# Substitutions in a minibinder against a DUF4325 domain

The target was a DUF4325 domain-containing protein from Alphaproteobacteria.

Target sequence: MGNEIMIKMANFSAYPSGREDEDGAFNGTRFRETILRPAIEAAKQNGQVVCVSLENVLSFGSSFLEEAFGGLVRKGIADKKFLKSHLIIDPGKPSYERYKDVIFQYINDAKVA

Starting binder sequence: SSEVDRIVRSGSPEEIVERLKEYYREIYESGELSLEQIFALADDSLIAAPKERGMTEEEALPLMKLYADNFDEIFEF

The predicted pose of the binder on its target:
Amino acid sequence: MGNEIMIKMANFSAYPSGREDEDGAFNGTRFRETILRPAIEAAKQNGQVVCVSLENVLSFGSSFLEEAFGGLVRKGIADKKFLKSHLIIDPGKPSYERYKDVIFQYINDAKVA
Amino acid sequence: SSEVDRIVRSGSPEEIVERLKEYYREIYESGELSLEQIFALADDSLIAAPKERGMTEEEALPLMKLYADNFDEIFEF
């Protein structure tokens, strides 16, 4: 586990939503820029993986997930190949597997802006 | 307000779960949305309903826990 950067989404918000600060404080841009980007950059430098745990989150807005994770590709923070091998989504329970699938669908569909 | 907002205001926790189940089953049976689209719609609607009423995040937590705890029942078409 020393080769892993752990992010607990529930520490950010119990039900994150929206894309930008005008949508609310716990939005996708804020999560991406303050938490995901630094973790991804550290993981690249150190040969680590980033694990995002969805445990204890009650719900995710669809625009939040797209902005946070699709935005990694759009903003040039990481390419799809890096994310598929270095980003782990831990659903926390079986019913949250759908969020993991949606996150990677957004990553796959995103294009560099 | 939205139909989900009406449902979540409509009574006991058990009643809310049953009405959410009926509502999303009708959408599923219409064939207009995939399961993934229905799940996204539901997540977004449950987040939006307390905000439309001006509820704080803390005030919305019981509704959000009810939805999360009963997700499998609501979508067991």
């Amino acid at each position: 586990m020393g080769n892993e950067i752990m992010i607990k989404m529930a520490n950010f918000s119990a039900y994150p939503s929206g894309r930008e600060d005008e949508d609310g404080a716990f939005n996708g841009t804020r999560f991406r820029e303050t938490i995901l980007r630094p973790a991804i950059e550290a993981a690249k430098q150190n040969g680590q993986v980033v694990c995002v745990s969805l445990e204890n989150v009650l719900s995710f807005g669809s625009s939040f997930l797209e902005e946070a994770f699709g935005g990694l590709v759009r903003k040039g923070i990481a390419d799809k190949k890096f994310l598929k091998s270095h980003l782990i989504i831990d659903p926390g329970k079986p019913s949250y597997e759908r969020y993991k699938d949606v996150i990677f669908q957004y990553i796959n569909d995103a294009k560099v802006a | 307000s939205s139909e989900v907002d009406r449902i979540v205001r409509s009574g006991s926790p058990e009643e809310i779960v049953e009405r959410l189940k009926e509502y999303y089953r009708e959408i599923y049976e219409s064939g207009e949305l995939s399961l993934e689209q229905i799940f996204a719609l539901a997540d977004d609607s449950l987040i939006a309903a307390p905000k439309e009423r001006g509820m704080t995040e803390e005030e919305a937590l019981p509704l959000m826990k009810l939805y999360a705890d009963n997700f499998d029942e609501i979508f067991e078409f």

All structures and binding outcomes here were predicted by computation, and none was measured.

## Phe71His

Phe71, in the binder's fourth helix, rested against the target's Arg98. Relative to the starting design, the first incumbent, Phe71His was predicted to be detrimental to binding. The mutant could not be placed reliably on the target. In this setting, a smaller, more polar ring may have been a poorer partner for arginine.

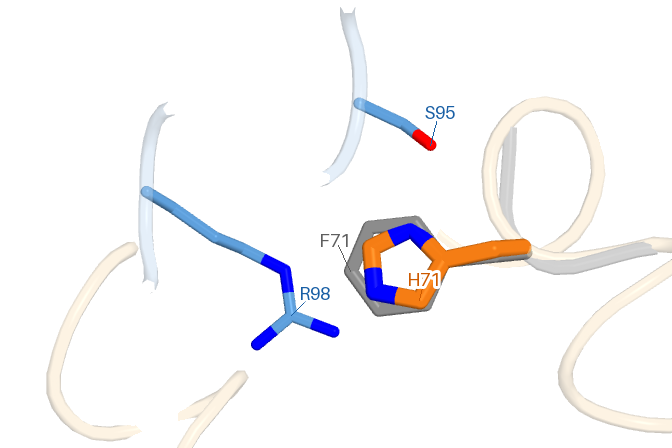
Phe71His laid onto the earlier pose near target Ser95 and Arg98, with the old side chain gray, the new one orange and target residues blue. Throughout, dashed lines are the polar contacts of just the one model drawn; the text goes by what most predictions agree on, which may be fewer bonds.

## Thr56Asn

Thr56, in the loop before helix 4, only grazed the target's Tyr15. The prediction classed Thr56Asn as affinity-reducing, and no dependable binding geometry emerged. So faint a contact explained little, although threonine often caps the start of a helix, and asparagine may have served less well here.

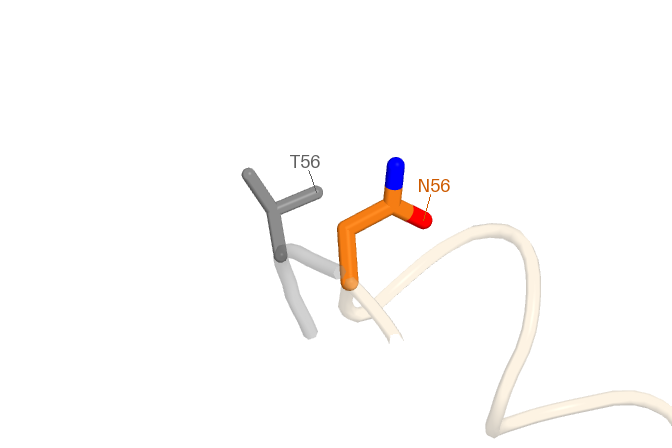
Thr56Asn, with no target residue close enough to be drawn.

## Asp43Gln

Asp43, in helix 3, hydrogen-bonded to the target's Ser59 and Tyr99, leaned on that tyrosine and formed a salt bridge with Arg98. Asp43Gln was flagged for a predicted loss of affinity, with the mutant's placement uncertain. Glutamine is longer and uncharged, and probably could not reproduce the network around the short carboxylate.

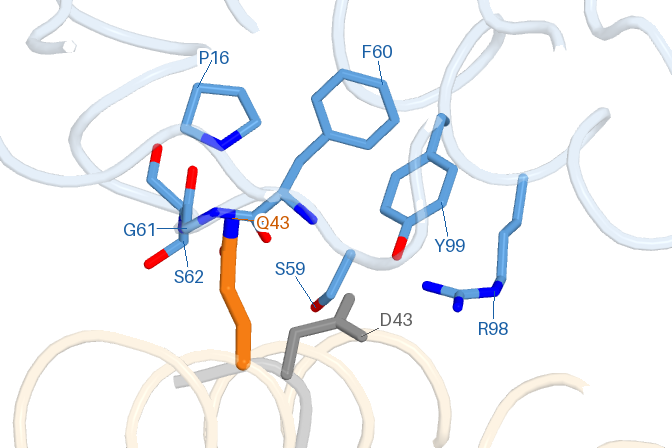
Asp43Gln laid onto the earlier pose, with target residues including Ser59, Arg98 and Tyr99.

## Asp44Glu and Ala68Glu

Asp44, in helix 3, hydrogen-bonded to the side chain and backbone of the target's Ser62, while Ala68, in helix 4, sat against the target's Leu58. With both changed to glutamate, interaction was predicted to be disfavored. The model settled on no trustworthy arrangement. A longer acid might have overshot the serine, or a charge might have suited the leucine poorly; the mutant did not separate these effects.

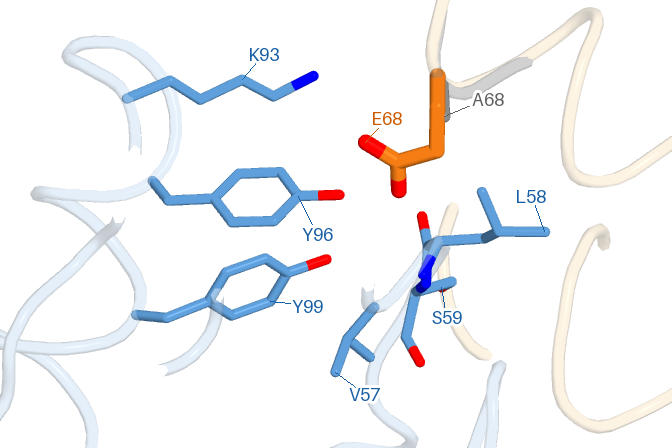
Ala68Glu laid onto the earlier pose, with target residues including Leu58, Lys93 and Tyr96.

## Glu36Ser and Pro50Ala

Both positions lay in helix 3, where Glu36 brushed the target's Gln105 and Pro50 made no lasting contact. Against the incumbent, the predicted advantage went to this mutant by a wide margin, and both substitutions were carried forward.

Ser36 lightly touched the target's Arg98 and Val102, and Ala50 stayed off the interface. Binder Leu35 now met Arg98, Phe39 reached Tyr99, and Asp43 met Phe60. The Asp43–Arg98 salt bridge disappeared, as did the hydrogen bond from binder Lys51 to target Ser17 and the contact of Phe71 with Arg98. Removing a proline or trimming a side chain may have let the helix seat better, but neither could be credited alone.

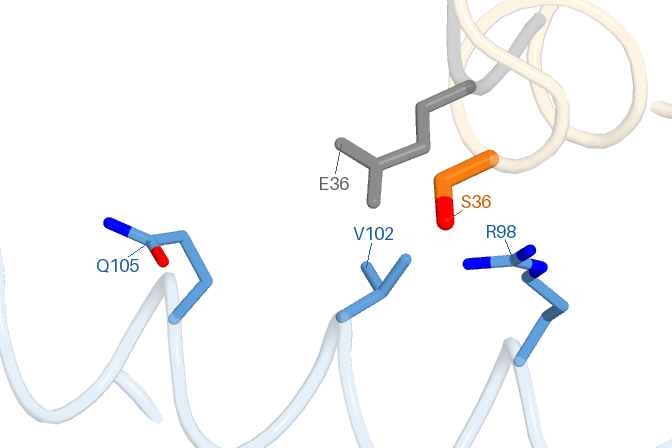
Glu36Ser with target Arg98, Val102 and Gln105.

## Phe71His with Ser36 and Ala50 in place

In the new incumbent, Phe71 lay against the target's Ser95, Tyr96 and Tyr99. This time Phe71His was predicted to benefit binding, and the mutant became the incumbent.

His71 kept the contacts with Ser95 and Tyr96 and hydrogen-bonded to Tyr99, while binder Ser36 settled against Arg98. Histidine offers a flat ring with polar nitrogens, which apparently suited these hydroxyl-bearing neighbors. The same substitution had hurt when the ring lay against Arg98, suggesting that its value depended on its surroundings.

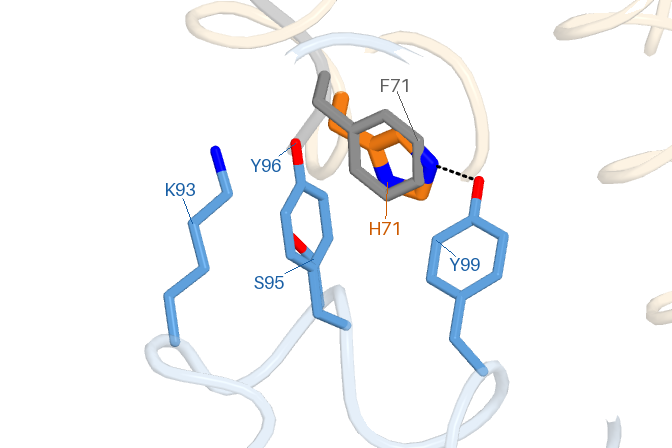
Phe71His with target Lys93, Ser95, Tyr96 and Tyr99.

## Phe39His and Leu61Ala

Phe39, in helix 3, lay against the target's Arg98 and Tyr99, and Leu61, in helix 4, against its Tyr15. The double mutant was classed as strongly affinity-reducing in the prediction.

The binder shifted, leaving His39 just skimming Arg98 and Ala61 against Leu58. Binder Leu35 and Ser36 lost Arg98, and Asp43 lost Phe60. Asp43 regained its salt bridge and bonded to the target's Ser62, and Asp44 bonded to the backbone of Ser63, but these polar gains apparently did not repay the lost nonpolar contact.

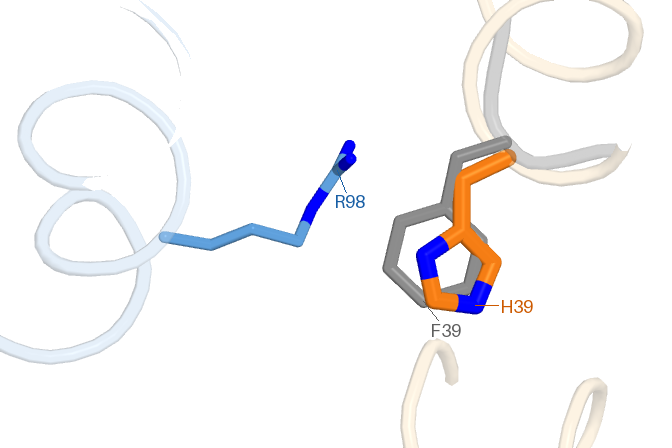
Phe39His near target Arg98, with the old binder laid onto the new pose.

## Leu61Ala and Asp69Glu

Leu61 rested on the target's Tyr15, whereas Asp69, also in helix 4, had no consistent partner on the target. The pair was flagged for a large predicted loss of affinity. Ala61 scarcely reached Tyr15, and Glu69 remained unengaged. A methyl group was plausibly too small to cover the ring, though Asp69Glu may have shared the blame.

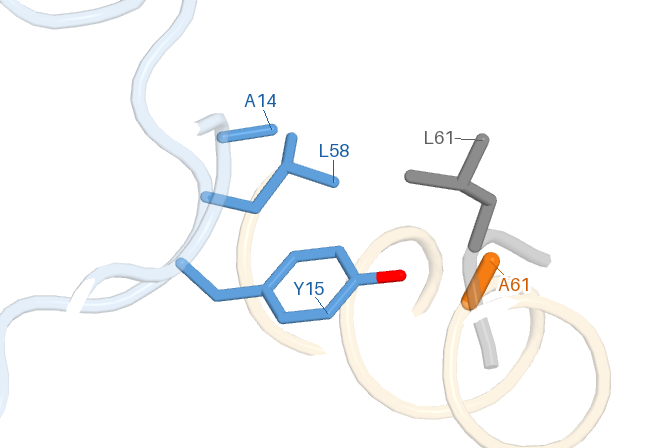
Leu61Ala with target Ala14, Tyr15 and Leu58.

## Glu26Arg and Asp69Glu

Neither Glu26, in helix 2, nor Asp69 touched the target persistently. With Glu26Arg and Asp69Glu together, interaction was expected to be disfavored. The new side chains were also off the interface, so contacts did not explain the result. An effect of the charge reversal was possible but untested.

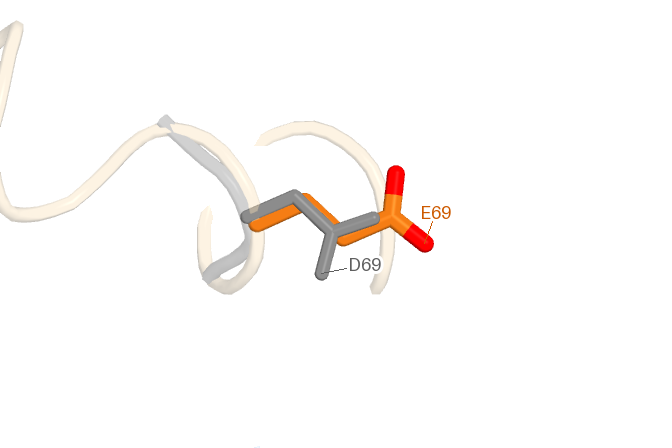
Asp69Glu, with no target residue near enough to be shown.

## Leu61Phe

Leu61Phe put an aromatic ring in place of the leucine that met the target's Tyr15. The predicted comparison with the incumbent was roughly a tie, and leucine was retained. Phe61 lay against the target's Leu58 instead, apparently trading one hydrophobic contact for another of similar worth.

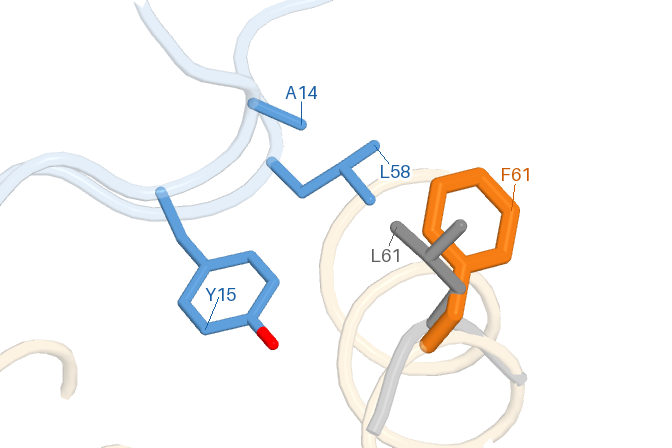
Leu61Phe with target Ala14, Tyr15 and Leu58.

## Glu57Leu

Glu57, early in helix 4, lay along the target's Tyr15 and was linked to it by a backbone hydrogen bond. Glu57Leu was predicted to be highly detrimental to binding. Leu57 preserved both interactions, so the contacts offered no explanation. Glutamate may have mattered for its charge, which generally stabilizes the first turn of a helix.

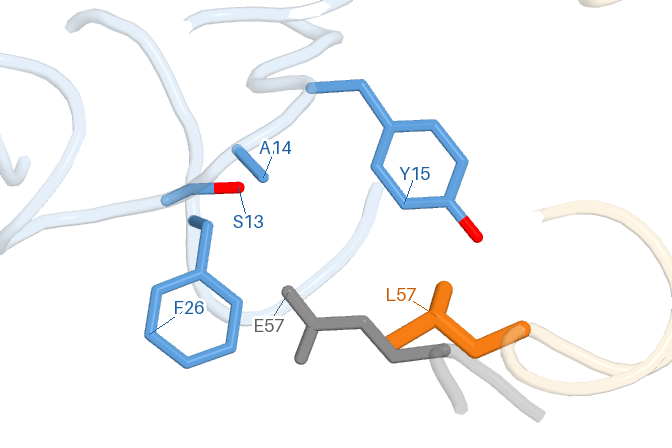
Glu57Leu with target Ser13, Ala14, Tyr15 and Phe26.

## Asp43Glu and Ile47Val

Asp43 hydrogen-bonded to the target's Ser59 and Tyr99 and nestled among those residues and Phe60. Ile47, a turn along helix 3, met the target's Ser17 and Ser59. The prediction classed this mutant as severely affinity-reducing, and its position on the target was unresolved. Together with Asp43Gln, this suggested that extra length at position 43 was unwelcome even with the charge kept, although the smaller valine could also have been responsible.

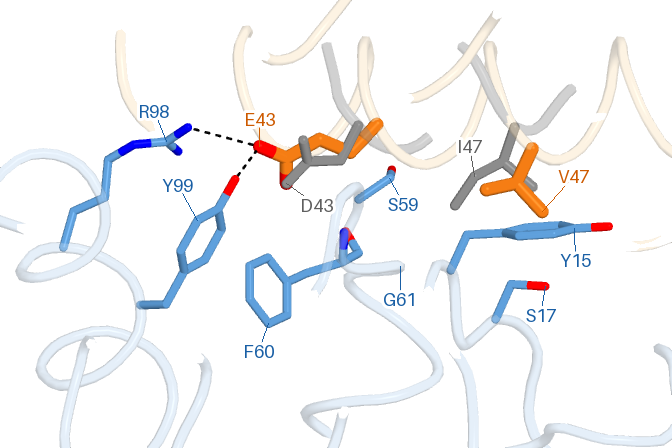
Asp43Glu and Ile47Val with target residues including Ser17, Ser59, Phe60 and Tyr99.

## Lys65Tyr and Tyr67Gln

In helix 4, Lys65 lay against the target's Leu58, and Tyr67 made glancing contact with Leu58 and Tyr99. These substitutions were flagged for a steep predicted drop in affinity. The binder adopted a different pose, with Tyr65 against the target's Tyr15 and Ser59 and Gln67 disengaged. Added bulk at 65 or the missing ring at 67 may have unsettled the original fit.

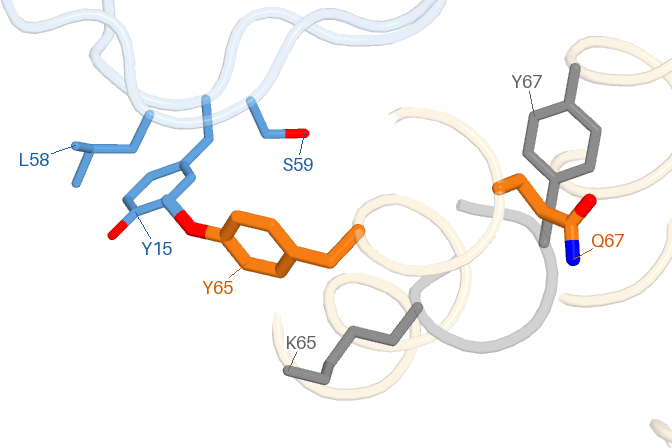
Lys65Tyr and Tyr67Gln with target Tyr15, Leu58 and Ser59, the old binder laid onto the new pose.

## Leu35Ile and Ile47Pro

Within helix 3, Leu35 contacted the target's Arg98, and Ile47 its Ser17 and Ser59. Under Leu35Ile and Ile47Pro, interaction was predicted to be heavily disfavored. No credible placement was found. Proline lacks the amide hydrogen that a helix needs and was the likelier cause, though it was not tested alone.

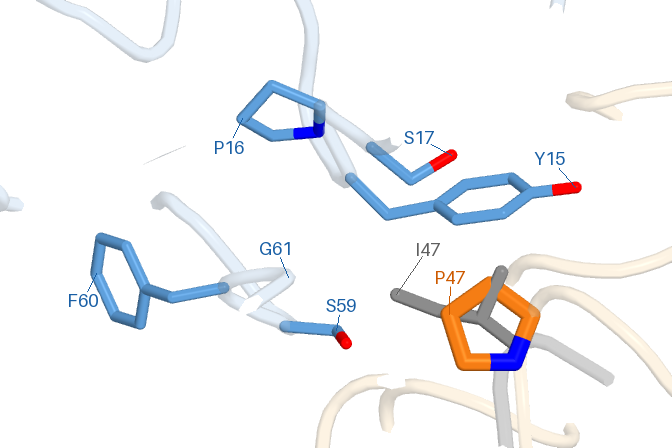
Ile47Pro with target residues including Tyr15, Ser17, Ser59 and Phe60.

## Ser2Asn and Leu61Ile

Ser2, in helix 1, had no regular contact with the target, while Leu61 lay on its Tyr15. The predicted advantage went to the mutant, which became the incumbent with both substitutions. Asn2 stayed off the interface, and Ile61 kept the contact with Tyr15. Isoleucine's branching may have fitted the ring better, but the contacts showed no clear cause, and Ser2Asn could have contributed.

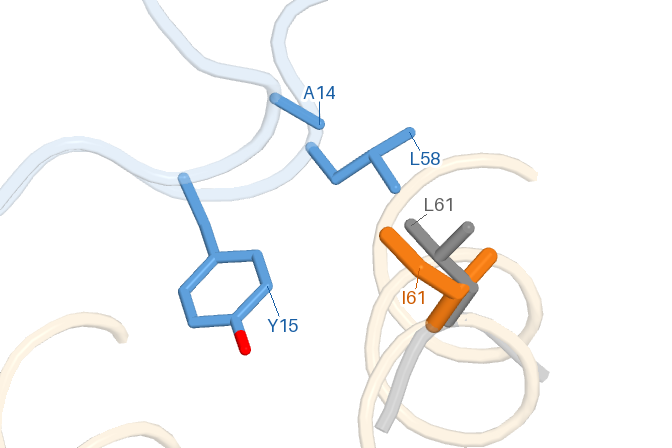
Leu61Ile with target Ala14, Tyr15 and Leu58.

## Tyr28His and Phe39His

Tyr28, in helix 2, lay outside the interface, and Phe39 bridged the target's Arg98 and Tyr99. Histidine at both sites was predicted to be very detrimental to binding.

His28 found no partner. His39 touched and hydrogen-bonded to Arg98 but lost Tyr99. Binder Asp43 also gave up its backbone hydrogen bond with Ser59, and His71 no longer rested on Ser95. Both mutants containing His39 had lost its Tyr99 contact and fared much worse, pointing to a need for phenylalanine, though each carried another substitution.

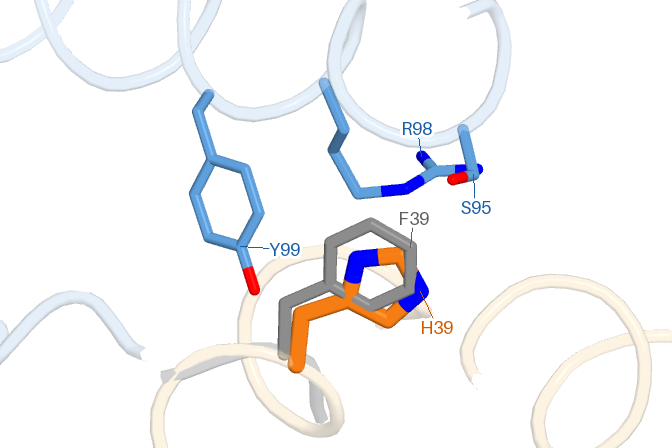
Phe39His with target Ser95, Arg98 and Tyr99.

## Asp5Glu and Asp69Glu

Asp5, in helix 1, and Asp69 both lacked stable contact with the target. Lengthening both to glutamate was classed as sharply affinity-reducing in the prediction. Glu5 remained unengaged and Glu69 only brushed the target's Lys93, which did not account for the loss. Every mutant containing Asp69Glu had fared worse, making it suspect, but none isolated it.

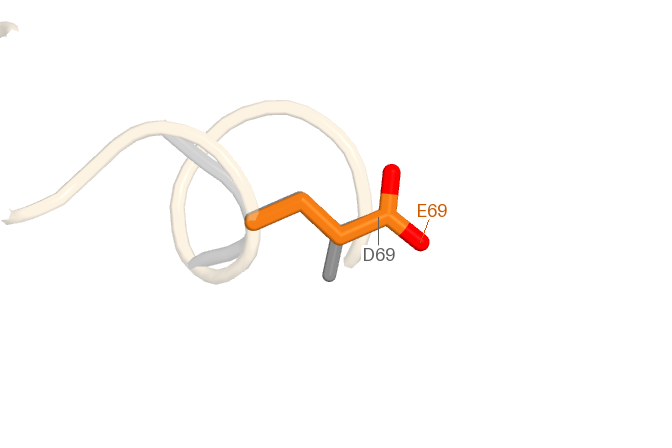
Asp69Glu, with no target residue within drawing range.

## The final design

The best design carried Ser2Asn, Glu36Ser, Pro50Ala, Leu61Ile and Phe71His. It was predicted to bind far better than the starting design, with a confidently modeled interface.

Final binder sequence: SNEVDRIVRSGSPEEIVERLKEYYREIYESGELSLSQIFALADDSLIAAAKERGMTEEEAIPLMKLYADNHDEIFEF

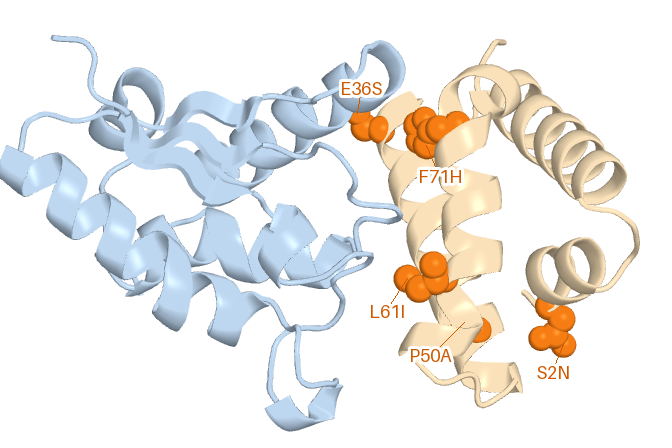
The final complex, with the target pale blue, the binder pale orange and side chains that differ from the start as orange spheres.

## What the predictions favored

Helices 3 and 4 carried the interface. In helix 3, the predictions favored Leu35 and a small Ser36 beside the target's Arg98, with the nonpolar ring of Phe39 spanning Arg98 and Tyr99. Short acids supplied hydrogen bonds, Asp43 with the target's Ser59 and Tyr99 and Asp44 with its Ser62, while Ile47 covered Ser17 and Ser59. A salt bridge to Arg98 appeared dispensable.

In helix 4, Glu57, Ala60, Ile61 and Met64 gathered around the target's Tyr15, and Met64, Lys65 and Ala68 around its Leu58. Position 61 seemed to need a sizable hydrophobic side chain. Farther along, Ala68 made a backbone hydrogen bond with the target's Lys93, and Asp72 met Ser95. His71 supplied a polar ring that bonded to the target's Ser95 and Tyr99, but it was favored only once Ser36 and Ala50 were present.

The predictions argued against glutamine at 43 and leucine at 57, and against asparagine at 56 in the starting design. On the weaker evidence of paired substitutions, they also discouraged longer acids at 43, 44 and 69, histidine at 39, valine or proline at 47, alanine at 61, tyrosine at 65, glutamine at 67 and glutamate at 68.